# Interface mutations in a minibinder against a bacterial CoA-binding domain

The target is a bacterial CoA-binding domain-containing protein, of which the sequence here may be a single domain. Its binding site spans several loops and the neighbouring helices and strands, mixing nonpolar surface with charged side chains.

Target sequence: MDDNNQPTVAVIGASDDPEKFSNKSQRAHAAIGYEVYPVNPKGGEIEGRTVYKSIDEVPVGPLDRVTMYVRPEVGVTLLEAIAKKGCGELWLNPGTDSPELIAKAQELGLVPVVACSLVDCRKRGA

Starting minibinder, 66 residues: GLEFTEKELKRLMEAAYKANGLYNPKFMKFYTAKRMSRFVKSADSEEEVFLIFDEAESIWKENYLQ

Modelled complex:
Amino acid sequence: MDDNNQPTVAVIGASDDPEKFSNKSQRAHAAIGYEVYPVNPKGGEIEGRTVYKSIDEVPVGPLDRVTMYVRPEVGVTLLEAIAKKGCGELWLNPGTDSPELIAKAQELGLVPVVACSLVDCRKRGA
Amino acid sequence: GLEFTEKELKRLMEAAYKANGLYNPKFMKFYTAKRMSRFVKSADSEEEVFLIFDEAESIWKENYLQ
Repeated sequence: MDDNNQPTVAVIGASDDPEKFSNKSQRAHAAIGYEVYPVNPKGGEIEGRTVYKSIDEVPVGPLDRVTMYVRPEVGVTLLEAIAKKGCGELWLNPGTDSPELIAKAQELGLVPVVACSLVDCRKRGA
Repeated sequence: GLEFTEKELKRLMEAAYKANGLYNPKFMKFYTAKRMSRFVKSADSEEEVFLIFDEAESIWKENYLQ
């Protein structure tokens, strides 16, 4: 097996504030071997990683995981771009899901996972 | 994961948020026990359950208490 097949994750709503769950998620995914692509309209850099202003700008795809840290009213507007990029799993963390968002994600062929990605990472050794 | 009825989960959520001074009736109406039960199903400990509650409240504050 080729060890260069590193799993990829985009963190939507990325932050450099270590008290925010999006930042904890970045660190946890990196700790279990994901190549992490922070996404935030503000751009910039977080802990040595380029922050992409939109998922379209992420230089790889399709992704293994997209994990959402924005309110569902914002997240619903991003779903078409996420579907175009492609992802294996769309993680809707506590506070980021809604019935409308889930329904639209499914209509676009995405696979919504209503669960905490940080907990998932910690179970996997993060 | 841990198993709670929706009623038990609601009581646990109210107690946890109230004890920590984080209780917010608008948050509790927005995040019902039924809605939160989906996240709790994958939790293997009370610590993971409280992490899920803390995350939900934190994200809600960031996005709705402007």

All structures and effects on binding described here are computed, not measured. Each mutant is made from, and compared with, the running best, initially the starting design.

## Helices 3 and 4 and their connecting loop

The first mutant is Arg35Thr/Glu55Trp/Ser58Asn. In binder helix 3, Arg35 forms a salt bridge with target Asp97 and hydrogen-bonds to its backbone. In helix 4, Glu55 and Ser58 lie against target Phe21, with Glu55 also touching Pro94. With these mutations installed, the design is predicted to be an inferior binder. It has no reliable pose, and although losing the Asp97 pairing is a plausible cost, no single mutation can be blamed.

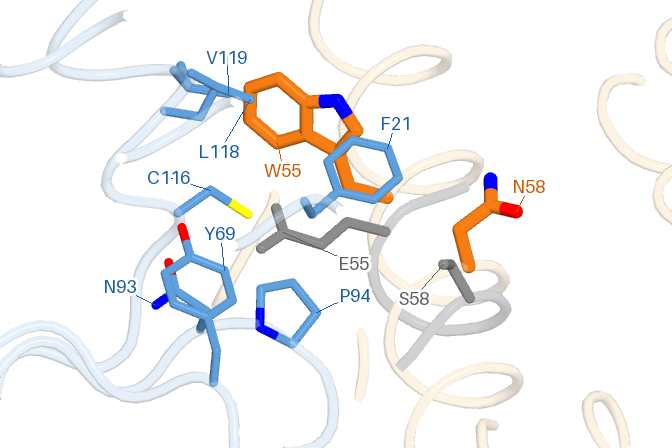
Glu55Trp and Ser58Asn near target Phe21 and Pro94, with old side chains gray, new ones orange and target residues blue. Each close-up shows one of several predicted models, with close polar atoms joined by dashes; the text goes by what most predictions agree on, which may be fewer bonds.

Glu48Ile replaces a helix 4 glutamate that rests on target Val119 and pairs with Lys123. Its computed effect is to weaken binding. The new contacts are uncertain, but isoleucine cannot form a salt bridge, which suggests that nonpolar surface is no substitute for charge here.

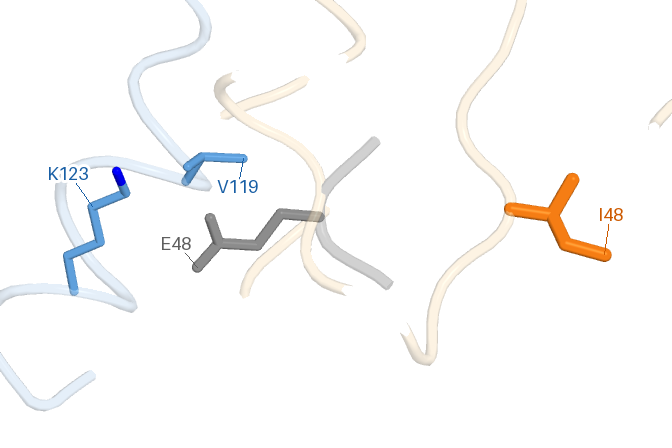
Glu48Ile, overlaid on the earlier pose, beside target Val119 and Lys123.

Asp44Pro/Glu55Asp/Ile59Val alters a loop aspartate paired with target Lys123, the glutamate on target Phe21 and Pro94, and a helix 4 isoleucine against target Tyr69, Gly95 and Thr96. Placed in the running best, the set shifts predicted binding unfavorably. The binder cannot be positioned with confidence; the lost charge or either shortened side chain could be responsible.

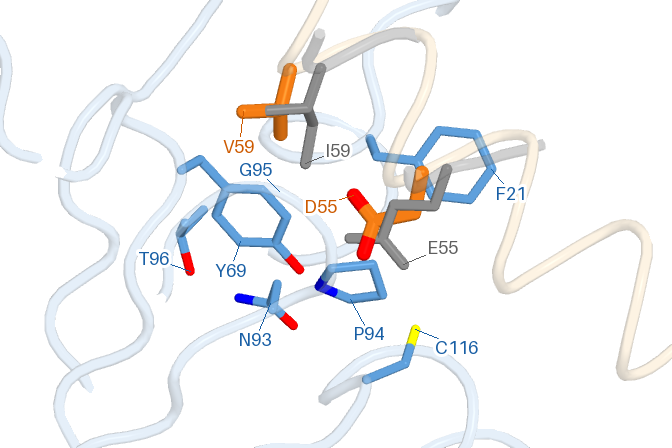
Glu55Asp and Ile59Val near target Phe21, Tyr69 and the Asn93–Thr96 stretch.

Arg35Tyr/Ser42Pro/Ala43Met changes the arginine paired with target Asp97, a helix 3 serine whose backbone hydrogen-bonds to target Lys123, and a loop alanine that grazes that lysine. The combination is expected to make a looser binder than the running best. No dependable pose emerges, so a lost salt bridge and a proline-distorted helix remain only possibilities.

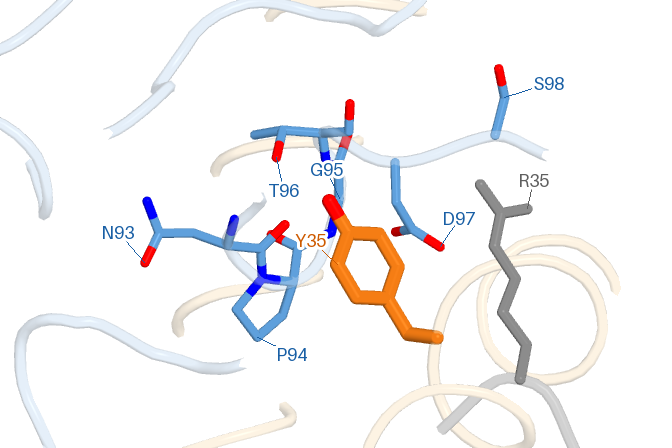
Arg35Tyr, superimposed on the earlier pose, alongside target Asn93 through Ser98.

Ser42Ala changes only the serine whose backbone meets target Lys123. With alanine installed, the design is predicted to be an equivalent binder. The hydrogen bond persists, although binder Ile52 loses contact with target Val119. The serine hydroxyl is probably dispensable because the main chain makes the bond.

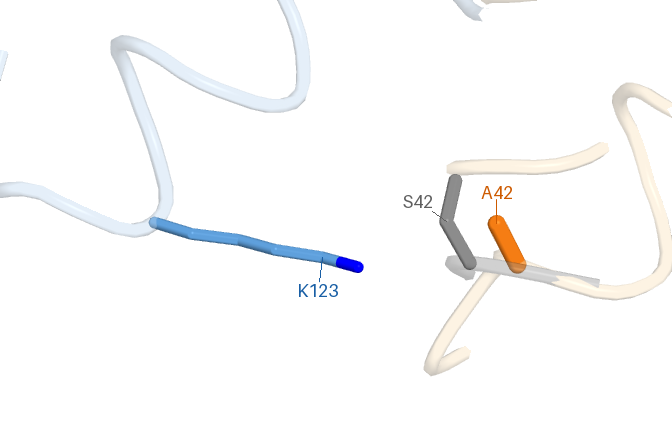
Ser42Ala next to target Lys123.

## Along helix 4

Glu62Gln removes the charge from a side chain lying against target Lys20. The mutation leaves modelled binding as it is. Glutamine keeps that contact, and binder Tyr31 gains one with target Pro94. A neutral side chain of similar shape apparently serves as well here.

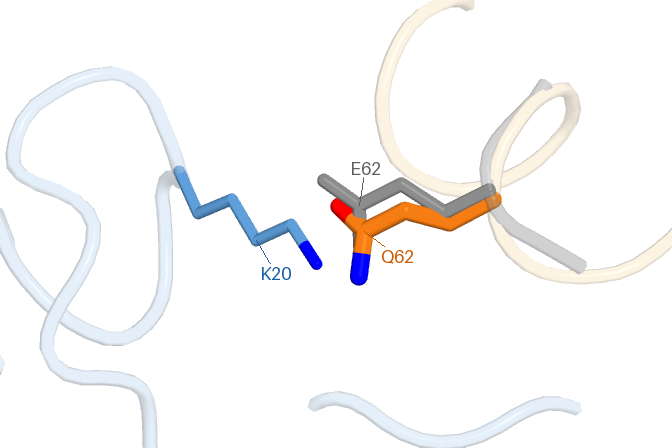
Glu62Gln beside target Lys20.

Ile52Trp enlarges a residue that touches target Val119. In the running best, it moves computed binding in an unfavorable direction. Without a trustworthy pose the reason is tentative, but the indole may be too bulky for the space isoleucine occupies.

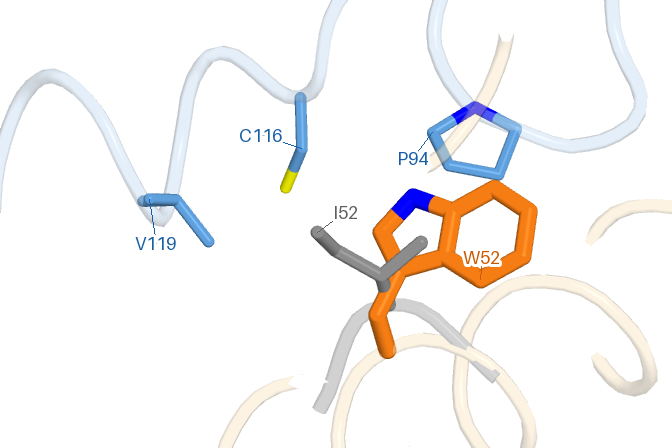
Ile52Trp, overlaid on the earlier pose, near target Pro94, Cys116 and Val119.

Tyr64Arg replaces a ring that leans on target Arg71 and hydrogen-bonds to Glu73. The mutant is predicted to bind neither more tightly nor more loosely. Arg64 gives up those contacts and sits near the like charge of target Lys20, while binder Glu62 gains a salt bridge to that lysine. This pairing may offset the losses, or the helix end may simply contribute little.

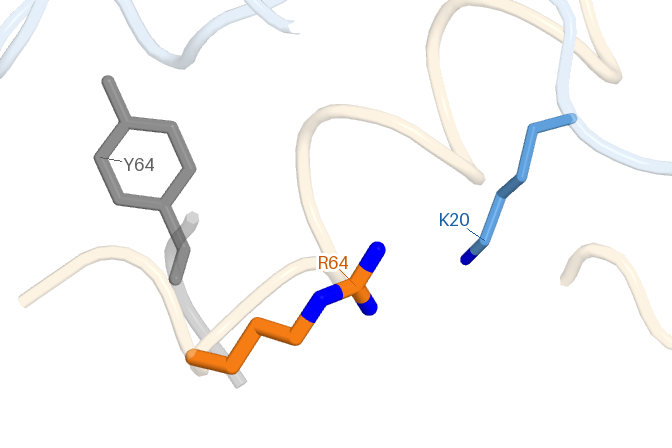
Tyr64Arg near target Lys20, with the old binder superimposed on the new pose.

## Around the target's glycine-containing loop

Ile59Phe puts an aromatic ring where isoleucine meets target Tyr69, Gly95 and Thr96. With it installed, the design is predicted to be a far superior binder and becomes the running best. Phe59 retains those neighbours and also reaches target Val70 and Arg71. The ring probably fills the space between the two target loops more completely, outweighing the loss of a hydrogen bond from binder Tyr31 to the Gly95 backbone.

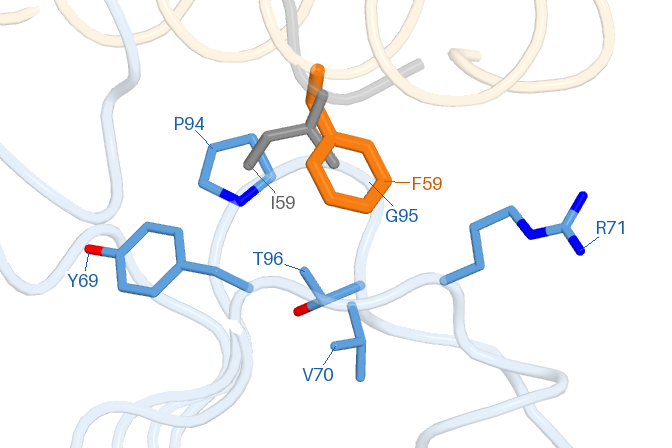
Ile59Phe among target Tyr69, Val70, Arg71, Gly95 and Thr96.

Phe39Tyr/Phe59Glu/Asn63Asp changes that ring, a helix 3 phenylalanine covering target Asn93, Pro94, Asp97, Val114 and Ala115, and a helix 4 asparagine against target Arg71. Its predicted effect is to weaken binding greatly. Tyr39 keeps the packing and adds hydrogen bonds to target Asp97 and the backbone of Leu92 and Asn93. Glu59, however, only brushes target Pro94, and Asp63 scarcely reaches target Lys20 and Lys42. Lost packing at position 59 is a likely cause, though it is not isolated, and the added hydrogen bonds do not rescue the combination.

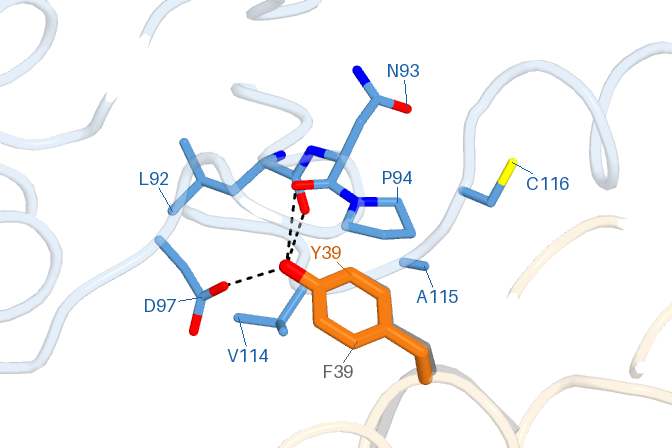
Phe39Tyr with target Leu92, Asn93, Pro94, Asp97, Val114 and Ala115.

Tyr31Met alters a binder loop residue that now rests on target Gly95 without a hydrogen bond. Placed in the running best, it shifts computed binding very favorably and is carried forward with Phe59. Met31 lies against target Pro94, and binder Arg35 gains a hydrogen bond to the Gly95 backbone. The slimmer, flexible methionine may let the arginine settle closer to the target loop.

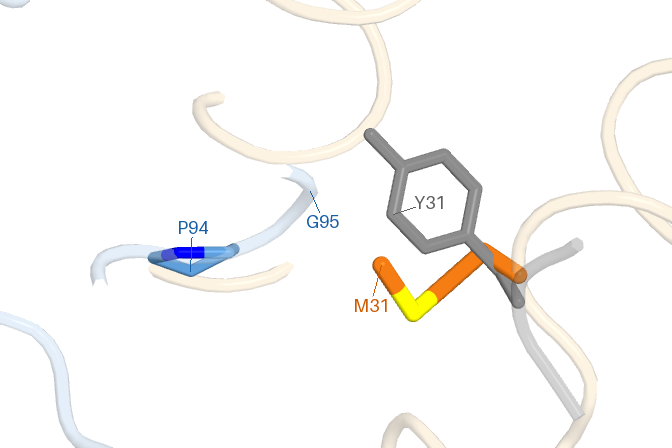
Tyr31Met beside target Pro94 and Gly95.

Phe30Leu/Ala43Trp/Glu55Leu replaces a helix 2 ring on target Gly95, the alanine skimming target Lys123, and the glutamate against target Phe21 and Pro94. The result is expected to be a far looser binder. No reliable pose is available to explain it. Every mutant altering Glu55 has fared worse, but each carries other mutations too.

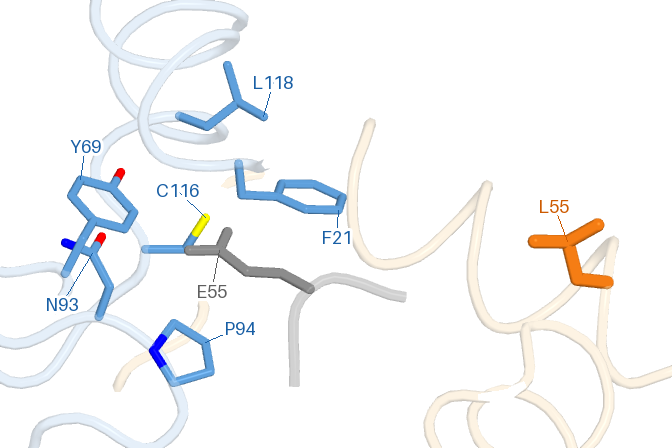
Glu55Leu, overlaid on the earlier pose, near target Phe21, Tyr69 and Pro94.

## Facing the target's C-terminal helix

Asp44Trp exchanges the loop aspartate paired with target Lys123 for a large aromatic residue. With tryptophan installed, the modelled binder proves inferior. Trp44 lies against the lysine, but this packing apparently does not repay the lost salt bridge.

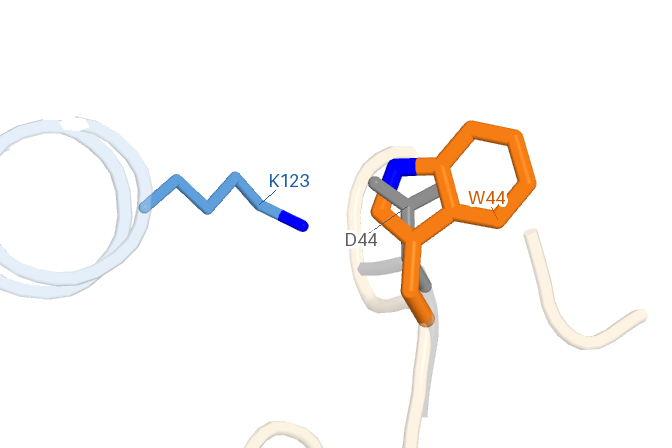
Asp44Trp next to target Lys123.

Glu48Ile is now made alongside Met31 and Phe59, where the glutamate touches target Val119 and Lys123 and forms a salt bridge with the latter. The mutation sharply weakens predicted binding and leaves the pose uncertain. Its cost in both backgrounds supports a preference for an acidic partner to Lys123.

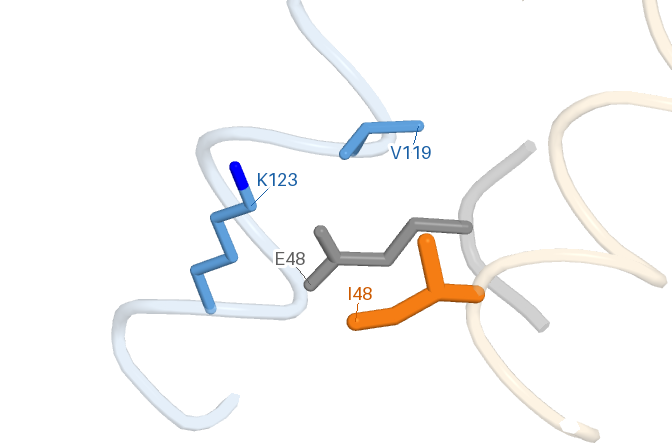
Glu48Ile with target Val119 and Lys123.

Ala16Tyr/Ser42Gln/Leu51Ile changes a helix 1 alanine with no persistent target contact, the serine whose backbone bonds to target Lys123, and a helix 4 leucine against target Phe21, Leu118 and Val119. The set shifts predicted binding favorably, and all three mutations enter the running best. Gln42 keeps the backbone bond, touches target Cys116 and Val119, and hydrogen-bonds to the Cys116 backbone. Ile51 meets target Val119 and Arg122, binder Glu47 gains a salt bridge to Arg122, and Tyr16 makes no lasting contact. Glutamine's reach and the new charge pair are plausible contributors, but the credit cannot be divided.

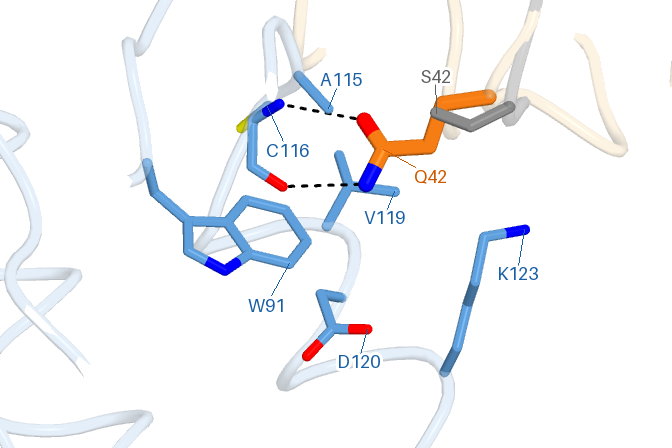
Ser42Gln near target Cys116, Val119 and Lys123.

Ile51Trp enlarges the residue now resting on target Val119 and Arg122. It is expected to make the binder neither tighter nor looser, so isoleucine stays. Trp51 keeps both neighbours, but binder Glu47 loses its salt bridge, and binder Glu48 and Ile52 lose contact with Val119. The larger ring may compensate for the interactions it displaces.

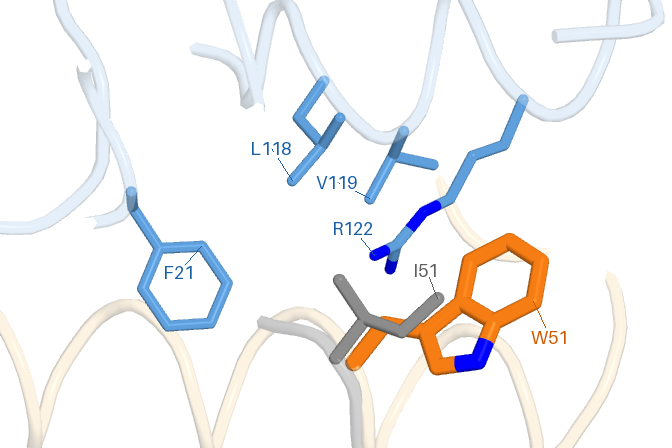
Ile51Trp among target Phe21, Leu118, Val119 and Arg122.

## The interface as a whole

The best design carries Ala16Tyr/Tyr31Met/Ser42Gln/Leu51Ile/Ile59Phe. It is predicted to bind far better than the start, with a confidently modelled interface.

Final sequence: GLEFTEKELKRLMEAYYKANGLYNPKFMKFMTAKRMSRFVKQADSEEEVFIIFDEAESFWKENYLQ

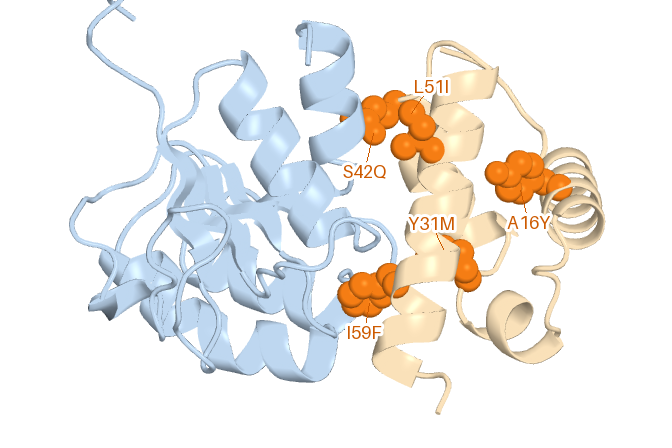
The final complex, with the target pale blue, the binder pale orange and side chains that differ from the start as orange spheres.

The predictions favor close nonpolar packing around the target's Asn93–Asp97 loop. The clearest preferences are phenylalanine at binder position 59, reaching across to target Tyr69–Arg71, and methionine at 31 against target Pro94. Binder Phe39 and Arg35 also engage this loop, and Glu55 spans target Pro94 and Phe21, although none of these is tested alone.

At the target's C-terminal helix, the predictions favor acidic residues at binder positions 44 and 48 opposite Lys123, and isoleucine over tryptophan at 52 against Val119. Binder Gln42 and Ile51 are supported as part of a combination with Tyr16. Positions 42, 51, 62 and 64 each tolerate a single substitution with little computed change. The changes to avoid are hydrophobic replacements for the partners of Lys123, excess bulk at 52 and, less certainly, a smaller or charged residue at 59.